# Reshaping a nanobody against an ArsR family regulator

The target, an ArsR family transcriptional regulator from Actinomycetes: MPGTSETAPSDTVSEPCLRGDAALARAFTFLGKRWNAVLLGVLGRRPSGFRELSRAIGRISDSVLSERLAELTRAGLIARTVDEGPPVSVSYALTDCGRALMPALEQISQWAQENLPSEGRRQAGE

The starting nanobody: QVQLVESGGGLVQAGGSLRLSCAASGRTDYILAMGWFRQAPGKEREFVAAIRLRSGKTYYADSVKGRFTISRDNAKNTVYLQMNSLKPEDTAVYYCAATRSFIFNFSEDDFSYWGQGTQVTVSS

Structure prediction before any mutation:
């Protein structure tokens, strides 16, 4: 009798199928937070320090920026390095893992530009 | 960790054409866009054209629209700038540039890898 009551892969198959969405959910745990994708985009240009990132984003508070940088570092998407020259400085850069994510972010950004109205352009005339 | 080498510059008469090439080597994975900037003597470097390497979407400065065409050959990690109907004001050093970011507004600051430049001179 195929299957069914045996110790079949069916339990394993069910769990992997449900967990097939788990990778996407994990990705959007980080990408769905305000500023995380934008931070990765700014760092895609070049390694940057805290003040540079704050200026590039504009209206992010220092406490939120610090938290986001720590989260992205723990996730392995960026790396924090210390330049020990005078003065001592800290910079952040994409890791190989972070760079591998950038093409997917580009596709999402382009799709959104084509299919979602921007906040400033959702006026009645559209 | 990314090297960009331009070629194809030279002297050409007004109304003529040139094709610039830019070959990328080294760690070229996940370069998202490449483009061209130019700098005339005594002027600031200015944007000319860019292309998103995965989608092929192109962007042009107003001063070159309709005359210049940017294209890509991803198998060779190379972009091209076909320059037609050249004018003396197109005389400049042309620089290839590349970025790994999806966020850019076509300013110098958006690009982090640069070639050494190739001279284009358009005589009247």
């Amino acid at each position: 009798m195929p299957g069914t009551s045996e110790t079949a892969p069916s339990d394993t198959v069910s769990e992997p199928c449900l967990r097939g969405d788990a990778a996407l959910a994990r990705a959007f745990t980080f990408l769905g937070k305000r500023w995380n994708a934008v931070l990765l985009g700014v760092l895609g240009r070049r390694p940057s320090g805290f003040r540079e990132l704050s200026r590039a984003i504009g209206r992010i508070s220092d406490s939120v920026l610090s938290e986001r940088l720590a989260e992205l570092t723990r996730a392995g998407l960026i790396a924090r390095t210390v330049d020990e020259g005078p003065p001592v400085s800290v910079s952040y850069a994409l890791t190989d893992c972070g760079r591998a994510l950038m093409p997917a972010l580009e596709q999402i950004s382009q799709w959104a530009q084509e299919n979602l109205p921007s906040e400033g352009r959702r006026q009645a005339g559209e | 960790q990314v090297q960009l080498v331009e070629s194809g510059g030279g002297l050409v008469q007004a109304g003529g054409s040139l094709r610039l090439s830019c070959a990328a080597s080294g760690r070229t994975d996940y370069i998202l866009a490449m483009g061209w900037f130019r700098q005339a003597p005594g002027k600031e470097r200015e944007f000319v054209a860019a292309i998103r390497l995965r989608s092929g979407k192109t962007y042009y400065a107003d001063s070159v629209k309709g005359r210049f065409t940017i294209s890509r050959d991803n198998a060779k990690n190379t972009v091209y700038l076909q320059m037609n109907s050249l004018k003396p004001e197109d005389t400049a050093v042309y620089y290839c540039a590349a970025t790994r970011s999806f966020i850019f507004n076509f300013s110098e600051d958006d690009f982090s890898y640069w070639g050494q430049g190739t001279q284009v001179t358009v005589s009247s």

The site is mostly helical. One stretch of the target runs from Ala37 through Gly41 and Gly44 to Arg45, followed by the loop residue Arg46. Another runs from Asp96 to Gln113 and includes Arg99, Met102, Pro103 and Glu106.

All structures and binding changes here come from computation, not experiment. Each mutant is made from the incumbent, the best design so far, and compared with it. Mutations are always in the nanobody, which is numbered sequentially rather than by an antibody scheme.

## 1. Positions 100 and 103

This CDR3 mutant has glutamate in place of Arg100, which lies against the target's like-charged Arg99, and leucine in place of Ile103, which rests on the target's Val38 and Gly41.

The pair is predicted to boost binding and becomes the incumbent. Glu100 forms a salt bridge with target Arg99, and Leu103 covers target Gly41, Val42 and Arg45, although the nanobody's Tyr30 loses touch with target Ala100 and Pro103. Turning repulsion into attraction probably helps, but neither mutation is tested alone.

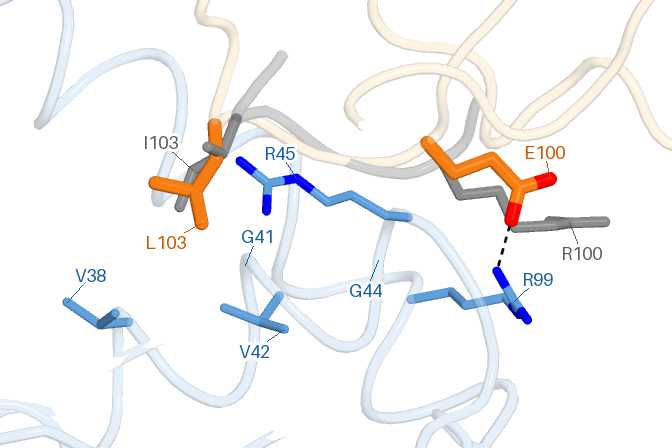
Glu100 and Leu103 near target Gly41, Val42, Arg45 and Arg99, with old side chains gray, new ones orange and target residues blue. These views use one predicted model apiece and draw its polar contacts as dashes; the text counts only contacts that most of the models share.

## 2. Positions 103 and 111

Valine goes in place of the newly installed Leu103, and tyrosine in place of Phe111, whose backbone hydrogen-bonds to target Arg46.

The result is computed to be unfavorable. Tyr111 keeps the backbone bond, but Val103 reaches only target Gly41. The shorter side chain may leave too much surface uncovered, though the tyrosine could also contribute.

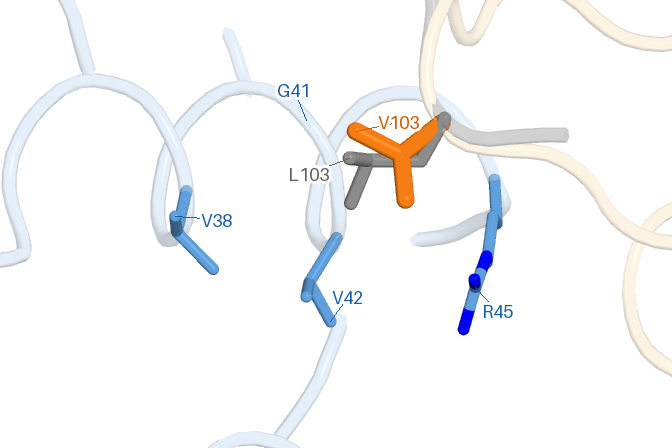
Valine in place of Leu103, with target Val38, Gly41, Val42 and Arg45.

## 3. Positions 107 and 110

Lysine in place of Ser107, which has no steady partner, comes with leucine in place of Asp110, which forms a salt bridge with target Arg45.

Affinity is expected to fall sharply. Lys107 finds no lasting contact, and Leu110 only grazes the arginine. Losing an acid while adding a base plausibly suits this positively charged patch poorly.

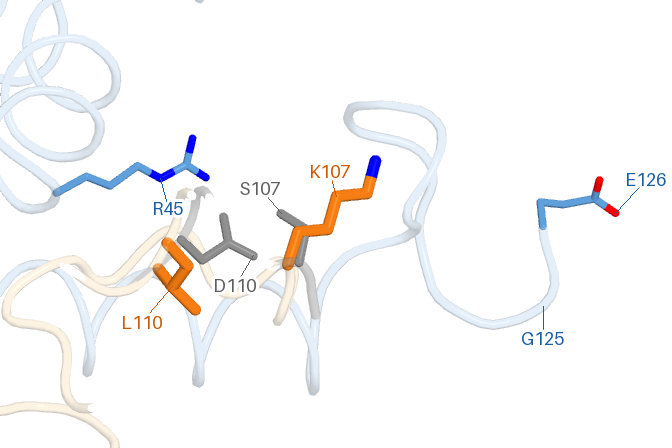
Leu110 and Lys107, with target Arg45, Gly125 and Glu126.

## 4. Position 32

In CDR1, tyrosine goes in place of Leu32, which nestles against target Met102, Pro103 and Glu106.

This mutation is predicted to diminish binding greatly. The mutant cannot be placed reliably on the target, so its contacts are unknown. The aromatic ring may be too bulky for the space.

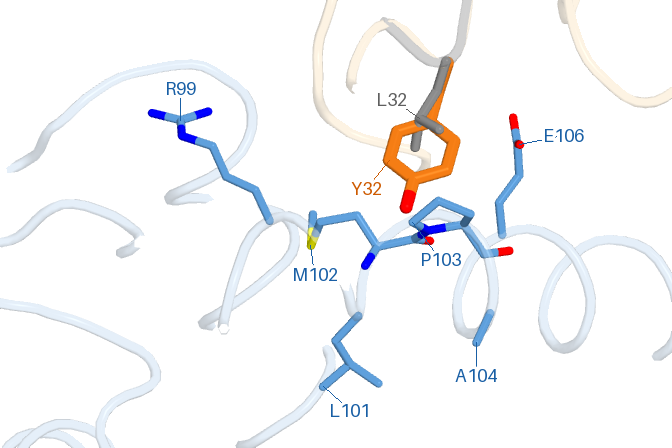
Tyrosine in place of Leu32, overlaid on the earlier design's pose near target Met102, Pro103 and Glu106.

## 5. Position 112

Next comes glycine in place of Ser112, which hydrogen-bonds to the backbone of target Arg45.

The mutation is computed to be favorable and joins the incumbent. Gly112 only brushes target Arg45 and Arg46, but the nanobody's Glu100 now lies against target Gly44, and both Glu100 and Ser101 gain backbone-to-backbone hydrogen bonds with it. Removing the side chain seems to let CDR3 settle closer.

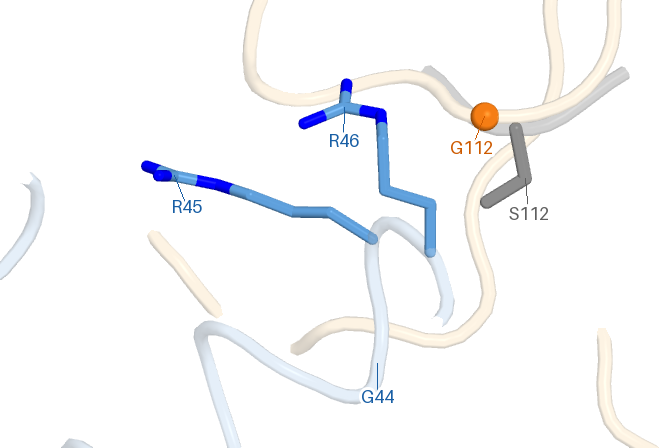
Glycine in place of Ser112, beside target Gly44, Arg45 and Arg46.

## 6. Position 32

This mutant carries serine in place of Leu32, the residue lying over target Met102, Pro103 and Glu106.

A large drop in affinity is expected. Ser32 hydrogen-bonds to target Glu106, and the nanobody's Arg54 gains a salt bridge there. However, the leucine's packing is gone, Leu103 slides from target Val42 and Arg45 toward Val38, and Asp109 loses its bridge to target Arg45. Together with the tyrosine result, this suggests a need for a medium-sized hydrophobic side chain.

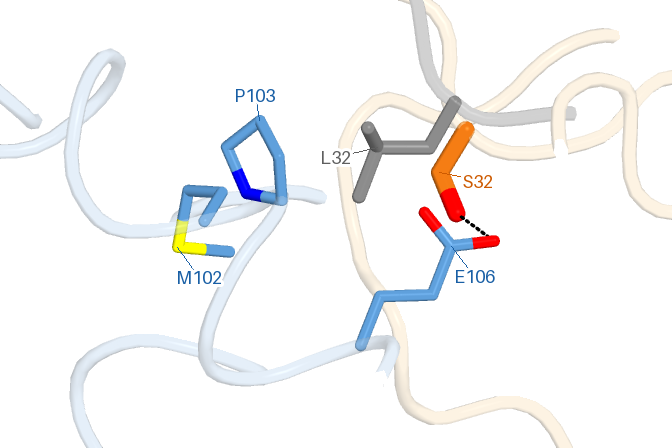
Serine in place of Leu32, with target Met102, Pro103 and Glu106.

## 7. Positions 29 and 106

Glutamate goes in place of Asp29 in CDR1, and tyrosine in place of Phe106 in CDR3. Neither original residue touches the target consistently.

Together they are expected to enhance affinity, and both are carried forward. The new residues make no steady contact either, so their contacts do not explain the gain.

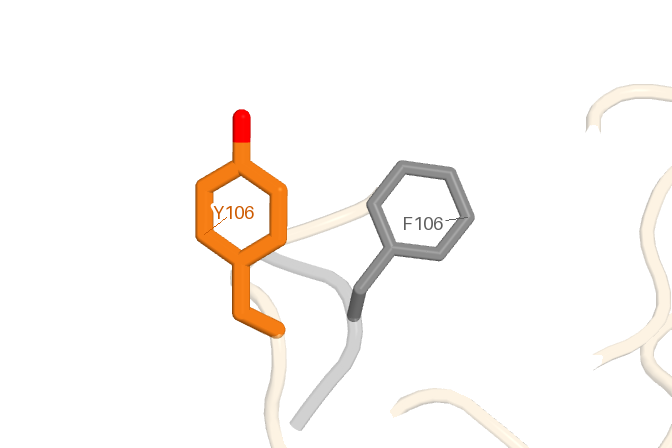
Tyrosine in place of Phe106, with no target residue near enough to draw.

## 8. Position 101

Here asparagine stands in place of Ser101, which hydrogen-bonds to the backbones of target Gly41 and Gly44 and fits against Gly44 and Arg45.

The change is computed to be strongly unfavorable, and no dependable binding pose emerges. Glycines let a partner come very close to a helix, so even a modestly larger polar side chain may not fit.

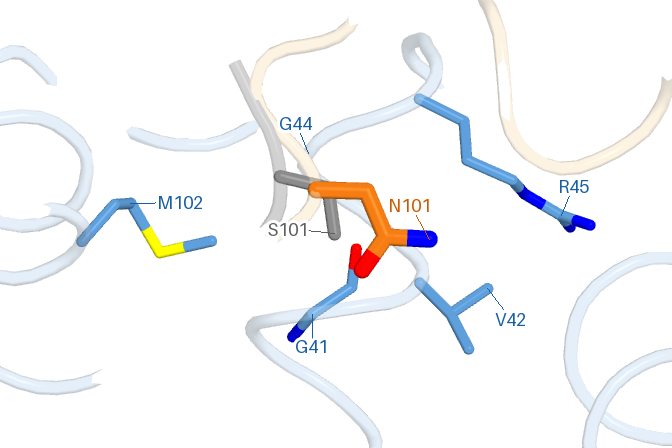
Asparagine in place of Ser101, near target Gly41, Gly44 and Arg45.

## 9. Positions 30 and 54

Glutamate in place of Tyr30, which leans on target Arg99, is paired with histidine in place of CDR2's Arg54, which rests on target Pro103.

The pair is predicted to diminish binding severely, and the mutant's placement is uncertain. Both mutations shorten side chains that pack against the target and shift the charge, so either could be responsible.

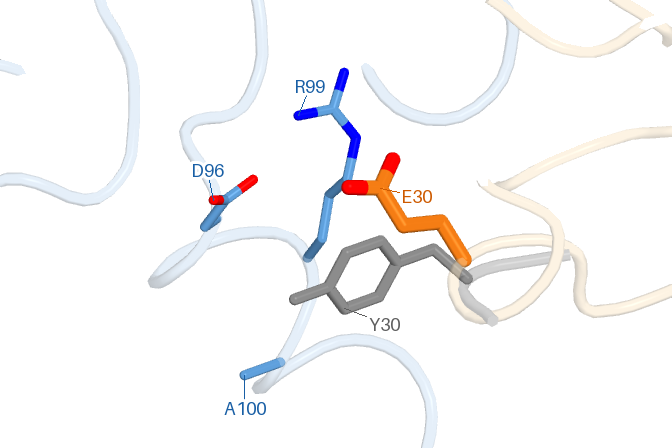
Glutamate in place of Tyr30, overlaid on the earlier design's pose near target Asp96, Arg99 and Ala100.

## 10. Position 101

Phenylalanine is tried in place of Ser101, the hydrogen-bonding partner of target Gly41 and Gly44.

This is expected to reduce affinity greatly, with no convincing pose. Since a polar amide and a nonpolar ring both fare badly, the position probably needs serine's small size, its hydroxyl or both.

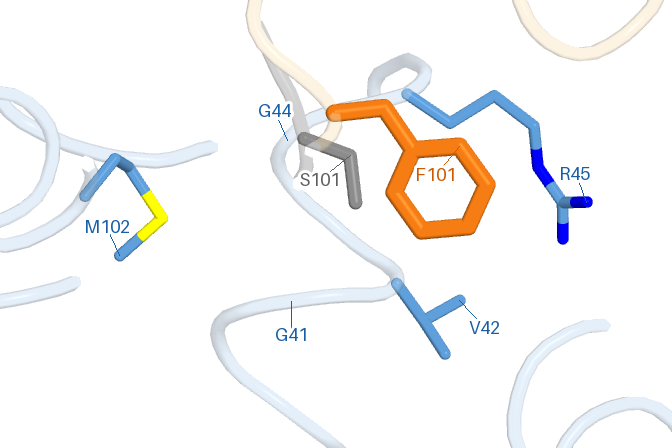
Phenylalanine in place of Ser101, near target Gly41, Gly44 and Arg45.

## 11. Positions 101 and 111

Asparagine again goes in place of Ser101, beside target Gly41 and Gly44, now with leucine in place of Phe111, whose backbone bonds to target Arg46.

The combination is computed to be highly unfavorable and yields no trustworthy pose. Asn101 does much the same alone, so this shows only that Leu111 does not rescue it.

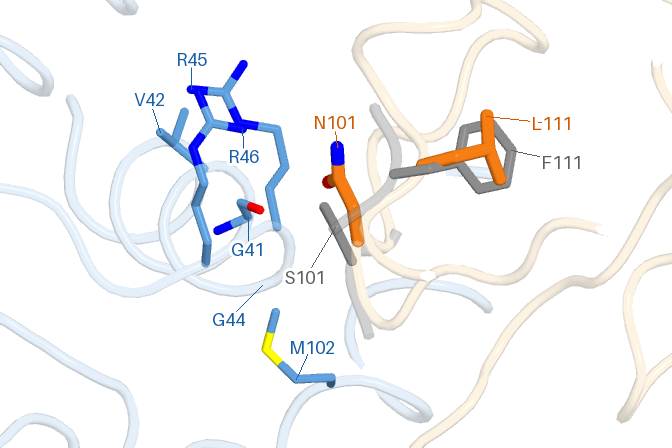
Asn101 and Leu111, with target Gly41, Gly44, Arg45 and Arg46.

## 12. Positions 30 and 55

Threonine goes in place of Tyr30, which contacts target Arg99, and tryptophan in place of Ser55, which just skims target Gln110.

Binding is predicted to diminish. Yet Thr30 still meets target Arg99, Trp55 lies on target Gln107 and Gln110, and the nanobody's Lys57 gains a hydrogen bond to target Gln113. These contacts leave the loss unexplained, and show that touching more of the target need not help.

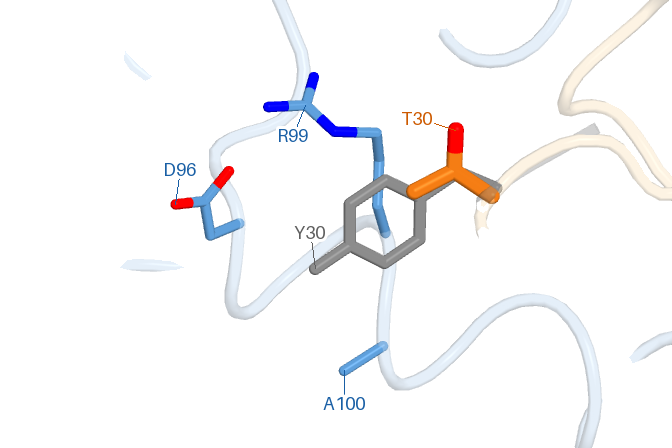
Threonine in place of Tyr30, with target Asp96, Arg99 and Ala100.

## 13. Position 54

This mutant has glycine in place of Arg54, which lies on target Pro103.

The mutation is expected to reduce affinity substantially. Gly54 makes no steady contact, and over in CDR3, Asp109 loses its salt bridge to target Arg45. The arginine may help hold the whole nanobody in position.

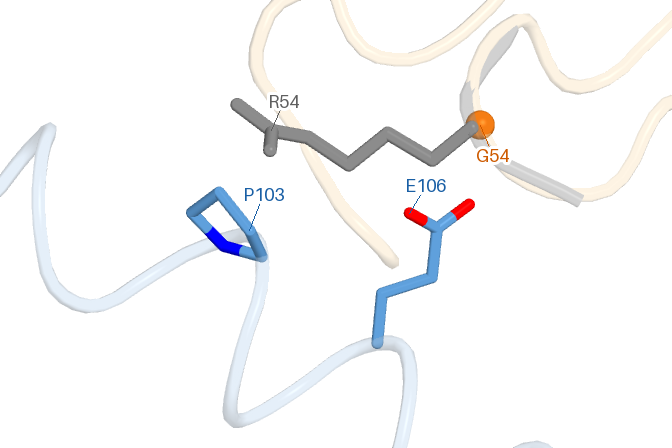
Glycine in place of Arg54, with target Pro103 and Glu106.

## 14. Position 112

Glutamine goes in place of Gly112, which in the current incumbent makes a backbone-to-backbone hydrogen bond with target Arg45.

The computed effect is very unfavorable. Gln112 presses against target Arg45 and Arg46, while the nanobody's Asp109 loses its salt bridges to both and Glu100 no longer packs against target Gly44. Glycine outranks both serine and glutamine, which suggests that a side chain here gets in the way.

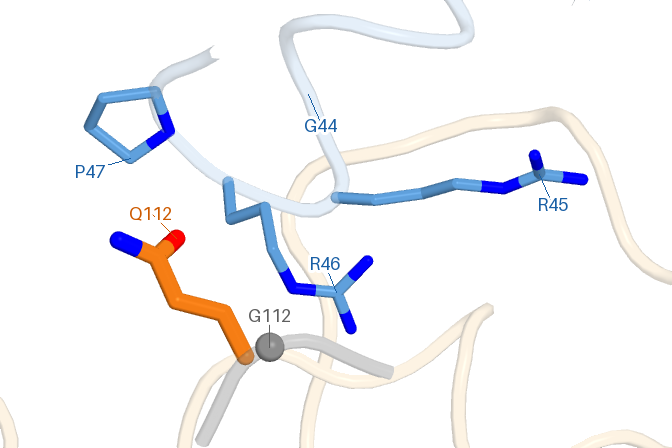
Glutamine in place of Gly112, beside target Gly44, Arg45, Arg46 and Pro47.

## 15. Positions 100 and 103

Isoleucine goes in place of both Glu100, which bonds to target Arg99 and Gly44, and Leu103, which covers target Gly41, Val42 and Arg45.

This mutant is predicted to diminish binding. Ile103 keeps the leucine's partners, while Ile100 touches target Gly44 and Arg99 without the salt bridge or backbone hydrogen bond. Those missing polar links are the likelier cause.

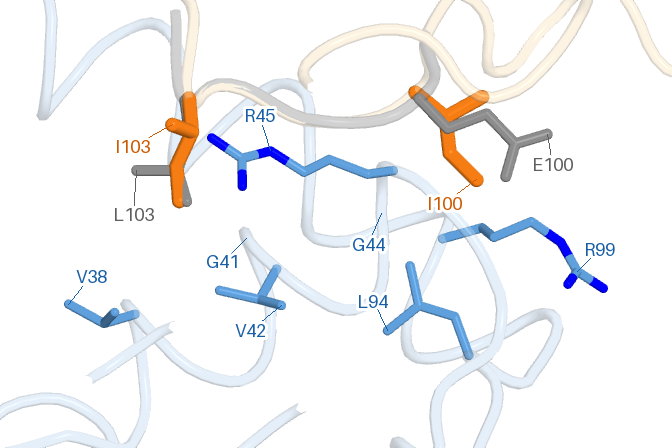
Ile100 and Ile103, with target Gly41, Val42, Gly44, Arg45 and Arg99.

## 16. Positions 59 and 103

Alanine in place of Tyr59, which scarcely reaches target Gln110, accompanies phenylalanine in place of Leu103, which sits over target Gly41, Val42 and Arg45.

The outcome is computed to be unfavorable. Ala59 has no steady contact, and Phe103 adds target Val38 to the leucine's partners. The ring may fit less comfortably, or Tyr59 may matter more than its faint contact implies.

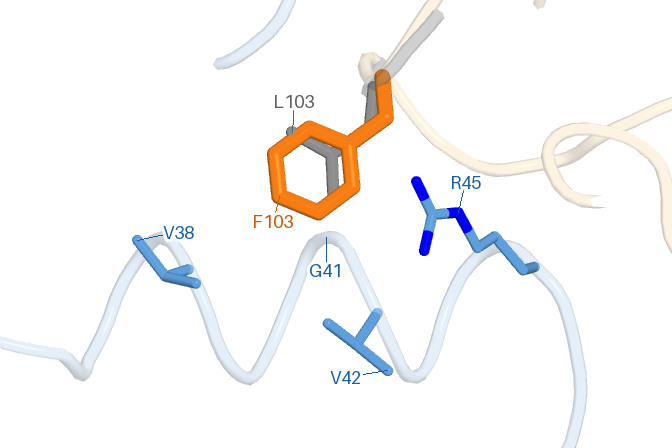
Phenylalanine in place of Leu103, with target Val38, Gly41, Val42 and Arg45.

## 17. Positions 59 and 100

Threonine goes in place of Tyr59, at the fringe of target Gln110, and isoleucine in place of Glu100, the partner of target Arg99 and Gly44.

A steep loss of affinity is expected. Thr59 makes no steady contact, and Ile100 again only packs. The nanobody's Phe102 and Leu103 pick up target Ala37 and Val38, respectively, but Ser101 loses its backbone bond to target Gly44. CDR3 appears to shift, though the mutations' roles cannot be separated.

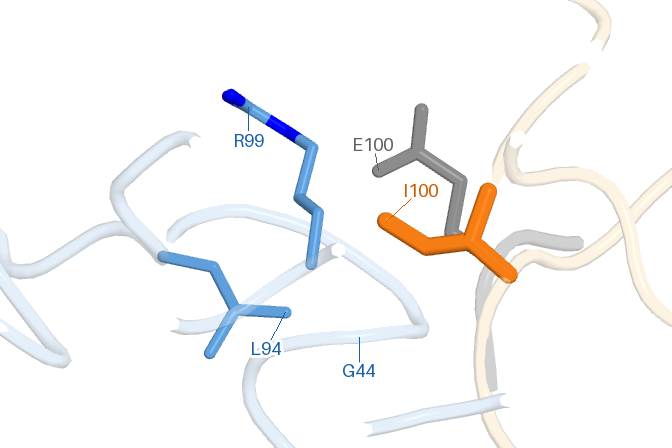
Isoleucine in place of Glu100, with target Gly44, Leu94 and Arg99.

## 18. Positions 54 and 100

Methionine in place of Arg54, which rests on target Pro103, comes with leucine in place of Glu100, which bonds to target Arg99 and Gly44.

The pair is expected to reduce affinity. Met54 touches target Pro103 and Gln107. Leu100 keeps the backbone bond to target Gly44 but cannot form a salt bridge. Every mutant that gives up Glu100 loses ground, which points to its charge, although each carries another mutation.

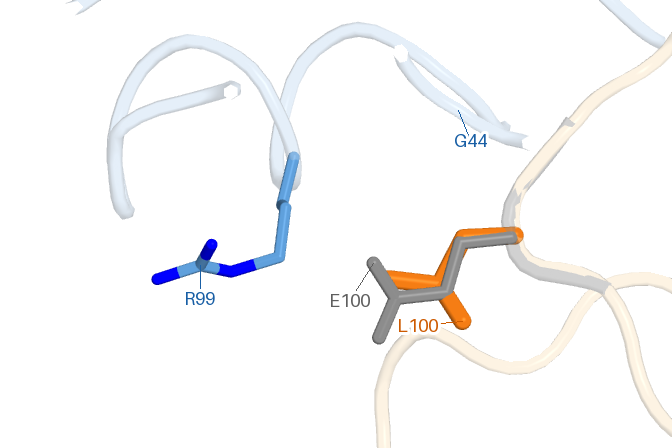
Leucine in place of Glu100, with target Gly44 and Arg99.

## The resulting design

The best design is mutant 7, which carries Glu29, Glu100, Leu103, Tyr106 and Gly112. It is predicted to bind far better than the starting nanobody, with a confidently modelled interface.

Its sequence: QVQLVESGGGLVQAGGSLRLSCAASGRTEYILAMGWFRQAPGKEREFVAAIRLRSGKTYYADSVKGRFTISRDNAKNTVYLQMNSLKPEDTAVYYCAATESFLFNYSEDDFGYWGQGTQVTVSS

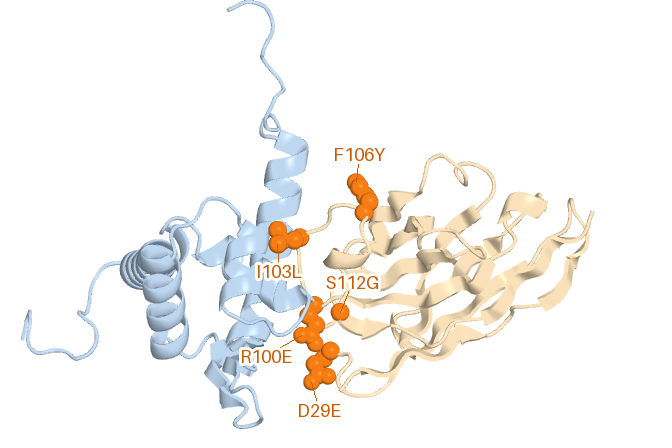
The final complex, with the target pale blue, the nanobody pale orange and side chains that differ from the start as orange spheres.

## What this target wants

The predictions favor a CDR3 that hugs the target's Gly41 to Arg46 stretch, with serine at nanobody position 101 and glycine at 112 allowing close backbone hydrogen bonds. They also favor acids facing the target's arginines: Glu100 for Arg99, Asp109 for Arg45 and Arg46, and Asp110 for Arg45.

For packing, they favor leucine at nanobody position 32 and a long side chain such as arginine at 54, both over target Pro103. Leucine at 103 and tyrosine at 30 are supported only by paired mutations. The nanobody's Phe102 lies between target Gly41 and Met102, while its Arg27 and Arg52 form salt bridges with target Asp96 and Glu106, respectively, but these positions are never varied.

The changes to avoid, by these predictions, are larger side chains at nanobody positions 101 and 112, much larger or smaller ones at 32, glycine at 54, and trading the CDR3 acids for hydrophobic residues.